# Mutating a minibinder against the hydrolase TatD

A binder at this site had to accommodate different kinds of chemistry side by side: a β-strand with backbone groups in need of hydrogen-bond partners, helices that mixed greasy and charged side chains, and the loops around them. The target was the hydrolase TatD from Candidatus Collierbacteria bacterium CG17_big_fil_post_rev_8_21_14_2_50_45_7, possibly a single domain of the full protein, and the binder had 63 residues.

Target sequence: MGEQRELLRKQCELALEHDLPVIVHTRNSLKKALEVLDGLKKMPRGQFHCFSHDEAGVKEVLSRGFCVSFCGNIAWSKRVARLVPLVPIERLLLETDSPFMLPGKRNEPSNVTITAQMIADLQGLSLKVVEEQTIKNAKALFKL

Starting binder: DEDIEVRIVFNVDGRPLPYPMKSPPPVLRETFEFNGRRVELEYRDDVITLRVGGEVYVYRASN

Predicted starting complex, target first:
Amino acid sequence: MGEQRELLRKQCELALEHDLPVIVHTRNSLKKALEVLDGLKKMPRGQFHCFSHDEAGVKEVLSRGFCVSFCGNIAWSKRVARLVPLVPIERLLLETDSPFMLPGKRNEPSNVTITAQMIADLQGLSLKVVEEQTIKNAKALFKL
Amino acid sequence: DEDIEVRIVFNVDGRPLPYPMKSPPPVLRETFEFNGRRVELEYRDDVITLRVGGEVYVYRASN
């Protein structure tokens, strides 16, 4: 864990120097990651990917200006699904809007549609609104 | 099981390229393909160098 914390710090410092966004994933380690981020001279822009912590955790990452994405586990985890409405639509990203999608490694279109529809249902919004806004969010974050 | 992963999203030919680094080795050299082009990545002394075809991108902290 010490090496991962040092790597997080160094990578975020490089990202800040070059005005590049970061993607952070944490498992059982949100508090430690936030401690590192809080120690930086400036908060980097970025997202927390495939979020699965808790309500307090959602508030913590949002308060620092991060976007949040959820993965397919919202289909079978009611705990994670309950977090979705806590993210304002302007801070939400879909997995398909993430640069994790390499050529030849894309998700199947049906998986993307199912996740997006579930997020729309949980947000109380139409699928069209969710898809349009999340694309906008990703373009702003990654400067596309 | 605790884990922290971070990726910087580089801009290569106007496209985002995330590269995950989970541990800081003294030197890391990797070659991979991105959008049909070979990318050579080097991480050394807290500097990242990307070689994409004939183009070189260098990322370092200012002092």

All structures were predicted, and every binding outcome was computed from their interfaces rather than measured.

In the starting model, the binder's first strand ran alongside target P21 to R27, while its later strands and loops reached the target helix bearing L7, K10, Q11 and L14. Each trial was made from, and compared with, the reference, meaning the best design up to that point. Mutated residues always belong to the binder.

## 1. F34W/Y59R

F34W/Y59R gave a poorer predicted binder than the starting design, which remained the reference. F34 had rested on target L102, and Y59 on target H18 and L20. The variant could not be placed reliably, so its contacts were unknown. A larger ring may have fitted badly at L102, or arginine's charge may have been unwelcome beside L20.

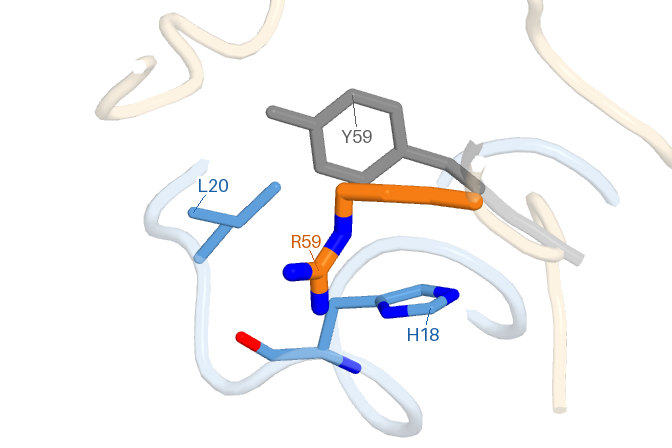
Y59R near target H18 and L20, with the variant laid onto the earlier pose; in close-ups the old side chain is gray, the new one orange and target residues blue. These views use one predicted model apiece and draw its polar contacts as dashes; only those that persist from model to model count as bonds in the text.

## 2. D3N/R60K

With D3N/R60K, predicted binding was essentially unchanged, and the reference was kept. N3 preserved the aspartate's hydrogen bonds to target Q4, R27 and S29 and also packed against R27. K60 retained the backbone hydrogen bond to target H18. Both mutations were conservative, and contacts involving the main chain can often survive a change of side chain.

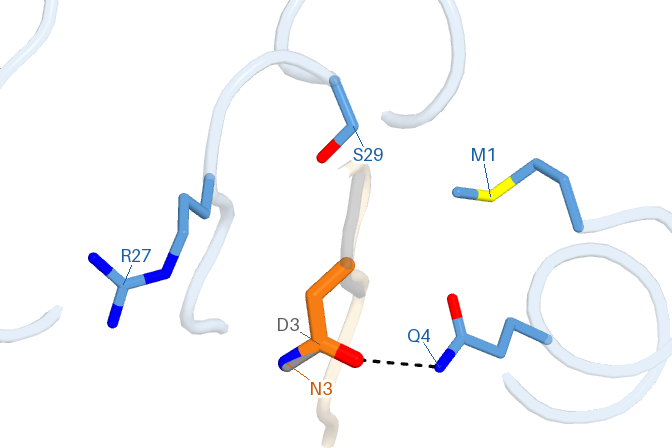
D3N with target M1, Q4, R27 and S29.

## 3. P16E/K22S

The P16E/K22S variant was a much poorer predicted binder and was discarded. P16 had sat against target P99 and L144, whereas K22 only grazed target L7. No dependable pose emerged. A carboxylate is costly to bury among nonpolar residues, which made P16E a plausible cause, although K22S could have contributed.

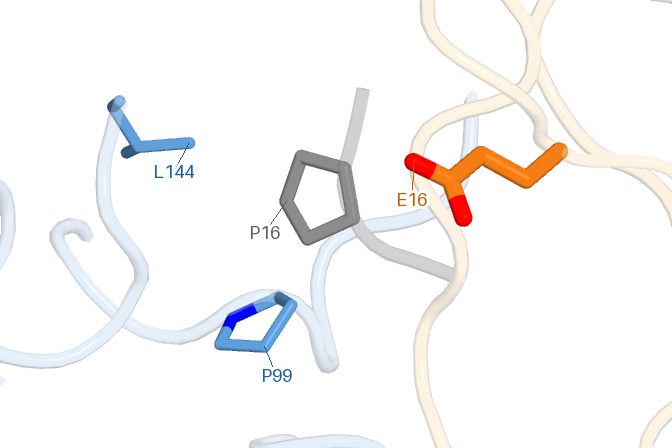
P16E near target P99 and L144, with the variant laid onto the earlier pose.

## 4. N11P/P24T

N11P/P24T produced a much better predicted binder and became the reference. N11 had lacked a steady partner, while P11 lightly touched target L20, F142, K143 and L144. Position 24 moved along the target helix, from E3 and L7 as proline to K10 and L14 as threonine.

Elsewhere, binder P16 gained packing on target F142, and backbone hydrogen bonds formed from binder V6 to target Q11 and from binder D46 to target H18. Binder Y59 and R60 lost their hold on H18. These scattered changes suggested that the binder had settled differently, but neither mutation could be credited alone.

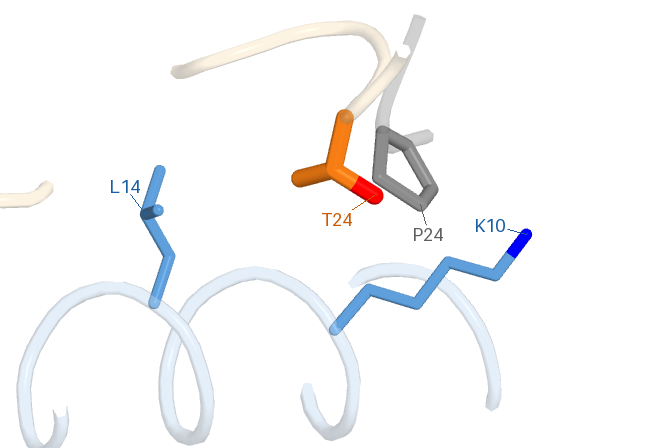
P24T with target K10 and L14, with the old binder laid onto the new pose.

## 5. I4V/E5H

A much poorer predicted binder resulted from I4V/E5H, and the reference stood. I4 had nestled among target M1, L8, T26, S29 and A33, with a backbone hydrogen bond to Q4; V4 reached only T26. H5 kept the backbone pairing with target H25 but lost the glutamate's packing on F100, and the pose shifted. Valine is one carbon smaller than isoleucine and may have underfilled the pocket, though its effect was not separated from that of E5H.

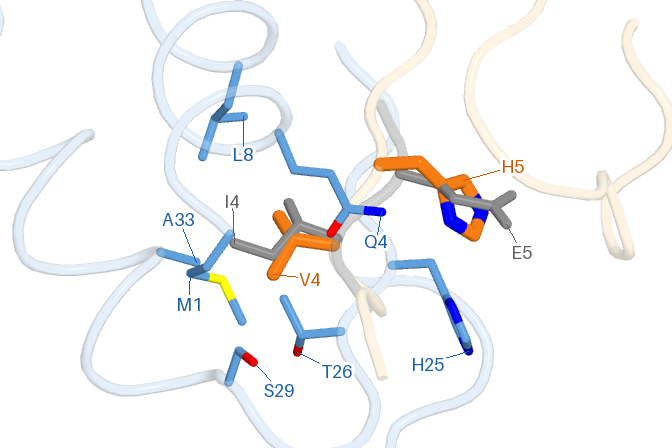
I4V and E5H with target M1, Q4, L8, H25, T26, S29 and A33.

## 6. D3Y/P18M

D3Y/P18M was a poorer predicted binder and was not carried forward. Y3 kept the contacts with target R27, added packing and a hydrogen bond at H25, and made a backbone hydrogen bond to S29. M18 packed on target P99 and F100, which proline had only brushed. Binder V6 lost its hydrogen bond to target Q11, but the largely richer contacts did not explain the decline.

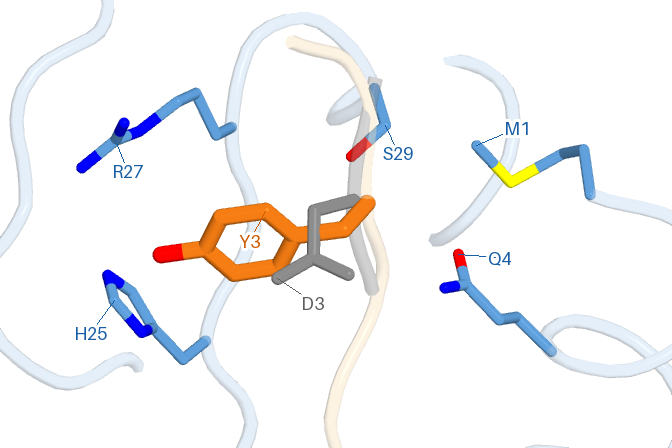
D3Y with target M1, Q4, H25, R27 and S29.

## 7. I8Q/K22Y/S62T

The triple mutant I8Q/K22Y/S62T was rejected as a much poorer predicted binder. I8 had packed among target Q11, L14, A15 and L20, K22 had skimmed target L7, and S62 had hydrogen-bonded to the backbone of target E17. The new pose was too uncertain to interpret. Placing a polar amide in the mostly nonpolar seat of I8 was a likely liability, though not an isolated one.

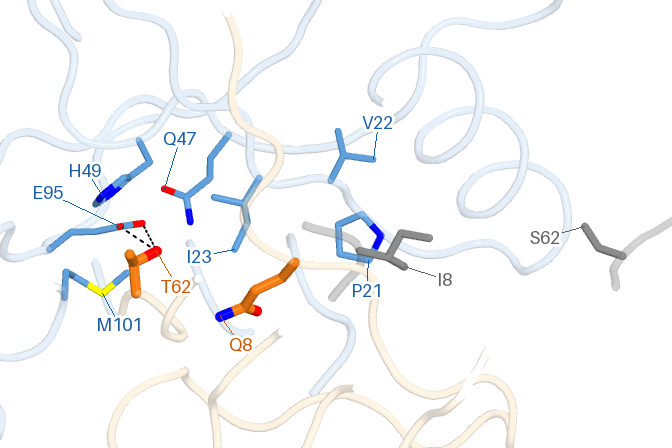
I8Q and S62T, drawn with target P21, V22, I23, Q47, H49, E95 and M101.

## 8. Y43S/A61W

Y43S/A61W made the design a poorer predicted binder, leaving the reference in place. Serine lost the packing of Y43 on target L14. Where A61 had touched target H18, W61 lay on K10, E13 and L14 and hydrogen-bonded to the K10 backbone. Binder D46 and I48 lost contact with H18, while Y59 and R60 regained it. The new ring apparently did not make up for the lost tyrosine, or itself displaced its neighbors.

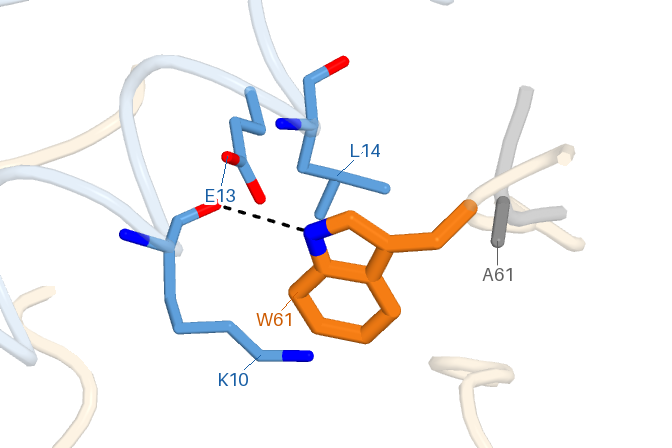
A61W with target K10, E13 and L14, with the old binder laid onto the new pose.

## 9. E5P/R7F/A61L

Combining E5P/R7F/A61L yielded a much poorer predicted binder, which was dropped. E5 and R7 had paired through their backbones with target H25 and I23, and both had contacted F100; A61 had touched target H18. The variant found no credible pose. Proline lacks an amide hydrogen and distorts β-strands, so E5P may have broken the pairing, although the other mutations could have added to the loss.

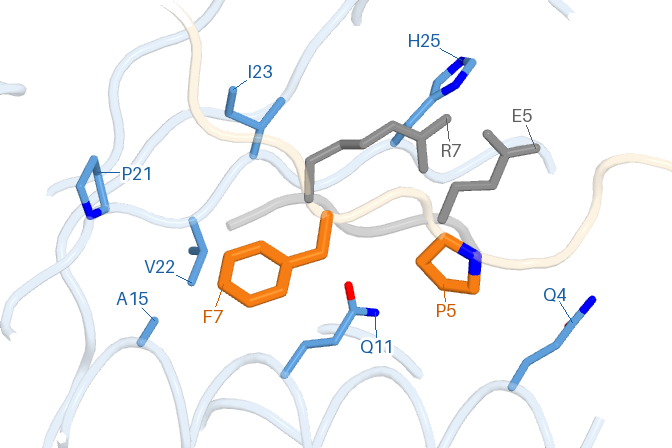
R7F and E5P, drawn with target Q4, Q11, A15, P21, V22, I23 and H25.

## 10. D3Y/P16K

D3Y/P16K was a much poorer predicted binder, and the reference was retained. Y3 made the same contacts as in trial 6, and binder V6 again lost its hydrogen bond to target Q11. K16 packed on target F142 and L144, as proline had. Together with trial 3, this suggested that charge of either sign suited that nonpolar patch badly, but D3Y had also appeared in a poorer variant.

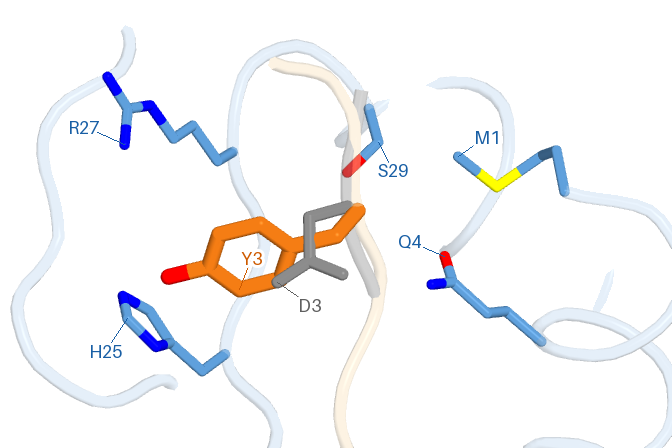
D3Y with target M1, Q4, H25, R27 and S29.

## 11. P16A/P20A

P16A/P20A gave a better predicted binder and replaced the reference. A16 stayed on target F142, gave up packing on L144 and formed a backbone-to-backbone hydrogen bond with F100. A20, like P20, scarcely touched target Q11. Binder D1 gained a salt bridge with target R27, and binder M21 packed on target L7. Alanine restores the amide hydrogen that proline lacks without adding charge, a plausible advantage at position 16, though P20A may have shared in the gain.

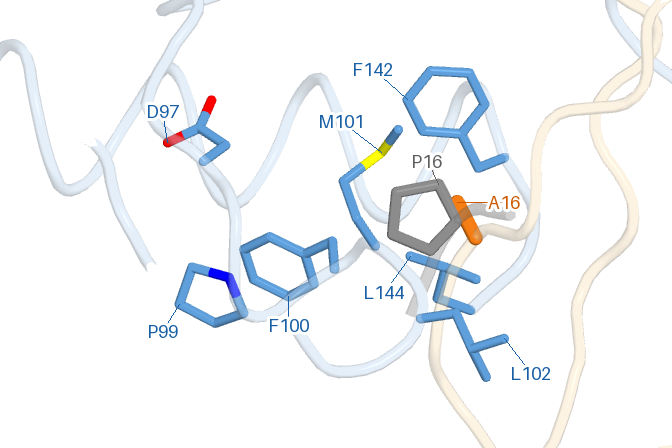
P16A with target D97, P99, F100, M101, L102, F142 and L144.

## 12. E2D/V6A

E2D/V6A was neither a better nor a poorer predicted binder, so it was not adopted. The shorter D2 lost the salt bridge with target K32 and the packing on M1, N28 and K32, making backbone hydrogen bonds to Q4 and S29 instead. A6 exchanged valine's packing on target L8, Q11 and V22 for a backbone hydrogen bond to Q11. Binder D1 lost its salt bridge too, while binder Y43 gained a hydrogen bond to target E17. Either the lost contacts mattered little or the gains offset them.

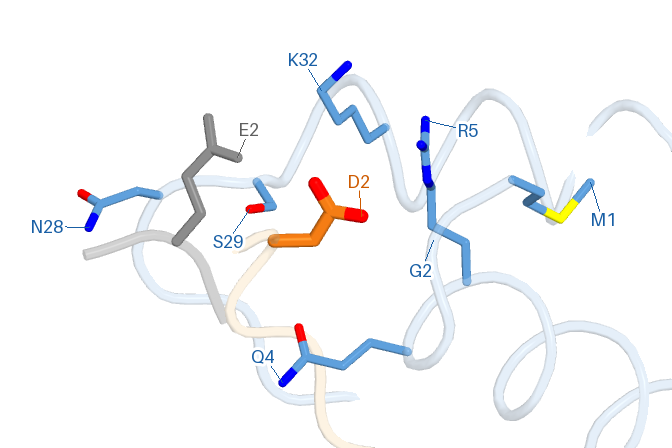
E2D with target M1, G2, Q4, R5, N28, S29 and K32.

## 13. V6A/R15V/D46S

The next reference came from V6A/R15V/D46S, a better predicted binder. A6 made the same exchange as in trial 12. R15 had lain along target F100 to P103, whereas V15 only grazed L144. S46 kept the backbone hydrogen bond to target H18 and added a hydrogen bond to E17. Binder Y43 also bonded to E17, and binder I4 and M21 gained packing on target K32 and L14, respectively.

D46 had sat close to the like charge of E17 in an earlier reference, so a neutral hydroxyl was a sensible fit there. The individual contributions nevertheless remained unresolved.

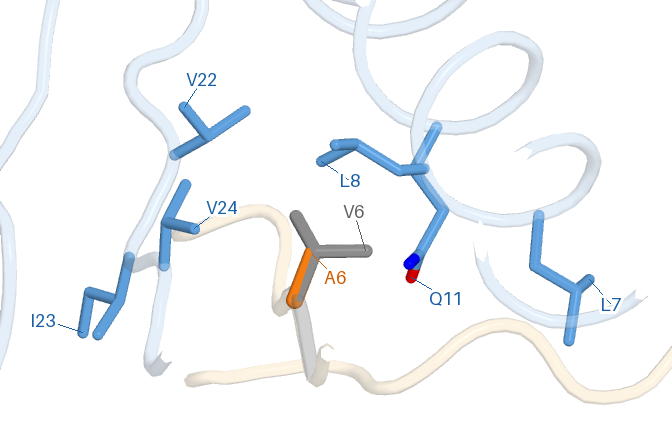
V6A with target L7, L8, Q11, V22, I23 and V24.

## 14. E5G/Y59W

Predicted binding held level with E5G/Y59W, and the reference did not change. G5 maintained the backbone pairing with target H25, and W59 packed on target H18, which tyrosine had only just reached. Position 5 therefore seemed to contribute mainly through its backbone, consistent with the proposed effect of proline in trial 9.

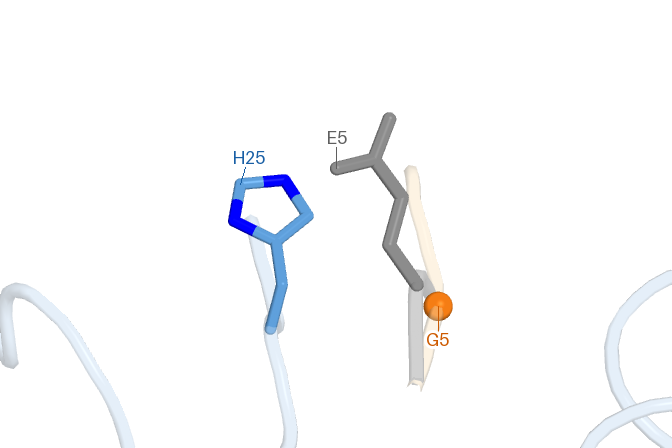
E5G with target H25.

## 15. I8Y/V15K/P25L

I8Y/V15K/P25L was set aside as a poorer predicted binder. Y8 still packed on target Q11, L14 and L20 but lost A15. K15 reached target L102 in place of valine's light touch on L144, and L25 lost proline's faint contact with target K10. Binder D1 and E2 also lost contacts with target N28. Alongside trial 7, this hinted that position 8 preferred a compact aliphatic side chain, though both trials included other mutations.

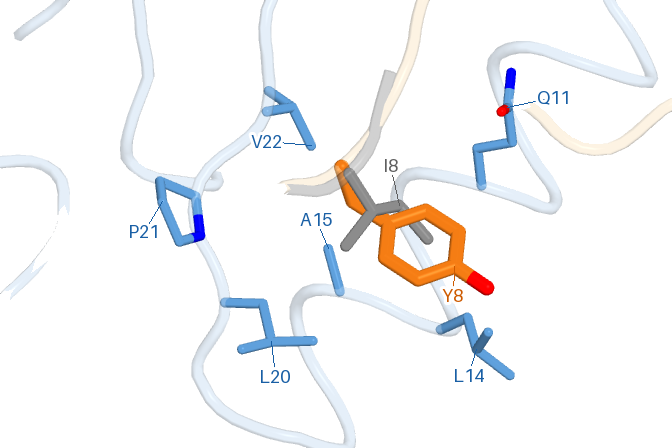
I8Y with target Q11, L14, A15, L20, P21 and V22.

## 16. R7L/K22M

R7L/K22M led to a poorer predicted binder and was not kept. L7 of the binder preserved the backbone pairing with target I23, and M22 stayed, like lysine, at the fringe of target L7. Farther away, binder E2 lost packing on target M1 and N28, and binder D3 lost its hydrogen bond to target Q4. Contacts at the mutated positions offered no explanation.

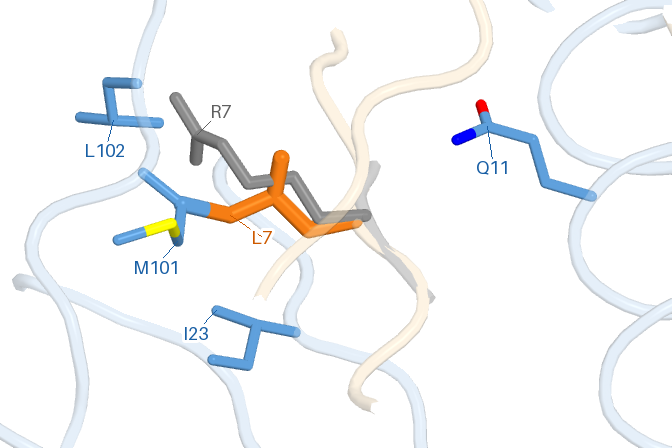
R7L with target Q11, I23, M101 and L102.

## 17. I4Y/M21D

With I4Y/M21D the design became a much poorer predicted binder, and the reference was unchanged. I4 had filled the pocket formed by target M1, L8, T26, S29, K32 and A33. M21 had stretched across target L7, K10, Q11 and L14, with a backbone hydrogen bond to Q11. No trustworthy pose was obtained. Tyrosine may have overfilled the pocket, while a short, charged aspartate was unlikely to replace methionine against the leucines.

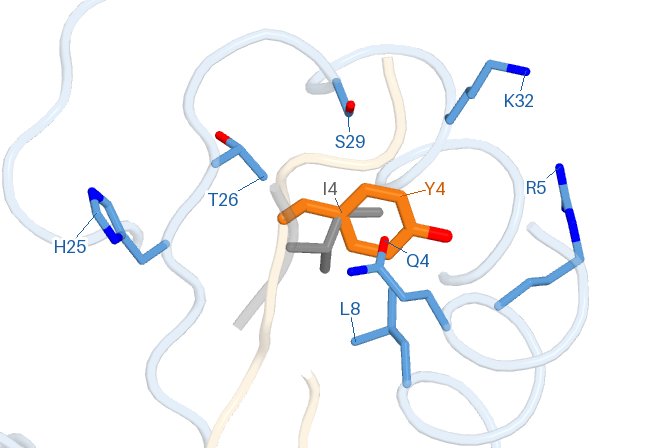
I4Y with target Q4, R5, L8, H25, T26, S29 and K32.

## 18. D3T/R7L

D3T/R7L was a comparable predicted binder and did not displace the reference. T3 lost the hydrogen bond to target Q4 but kept the backbone bonds to R27 and S29. Binder L7 remained paired with target I23 and now packed on I23, M101 and L102. This tolerance of R7L pointed toward K22M as the cause in trial 16, unless D3T was compensating here.

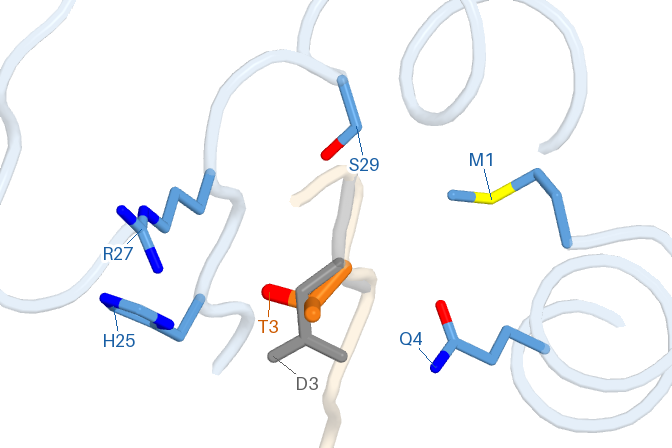
D3T with target M1, Q4, H25, R27 and S29.

## The final design and what the predictions favored

The best design was that of trial 13, which carried V6A/N11P/R15V/P16A/P20A/P24T/D46S. It was a much better predicted binder than the start, with a confidently modelled interface.

Final binder: DEDIEARIVFPVDGVALPYAMKSTPPVLRETFEFNGRRVELEYRDSVITLRVGGEVYVYRASN

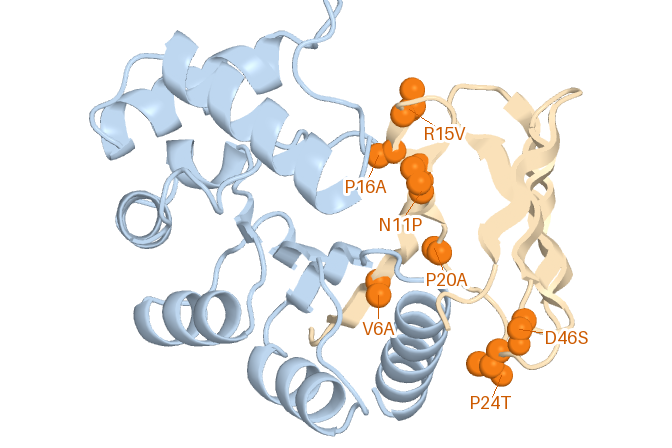
The whole final complex, with the target in pale blue, the binder in pale orange and side chains that differ from the start as orange spheres.

Because mutations were always tried in combination, the preferences at single positions remained inferences. The predictions favored an intact first strand, with binder positions 3, 5, 7 and 9 pairing through their backbones with target R27, H25, I23 and P21. Side chains there had some latitude: asparagine or threonine at 3, glycine at 5 and leucine at 7 each appeared in a variant that held level.

Nonpolar packing appeared more demanding. The favored design kept I4 in the pocket by target L8, T26 and A33, I8 against target L14, A15 and L20, and M21 along the target helix. It placed a small, uncharged alanine at 16 beside target F142 and L144, with P11 nearby in sequence and T24 on target K10. Near target E17 and H18, neutral hydrogen-bonding side chains were favored, namely binder Y43, S46 and S62, with Y43 and I48 also covering target L14.

The predictions argued against proline at 5, tyrosine at 3, resizing I4, polar or aromatic replacements for I8, and charge at 16 or 21. Every variant that replaced binder K22 also fared worse, despite that residue's slight contact with the target, so retaining it was the cautious choice.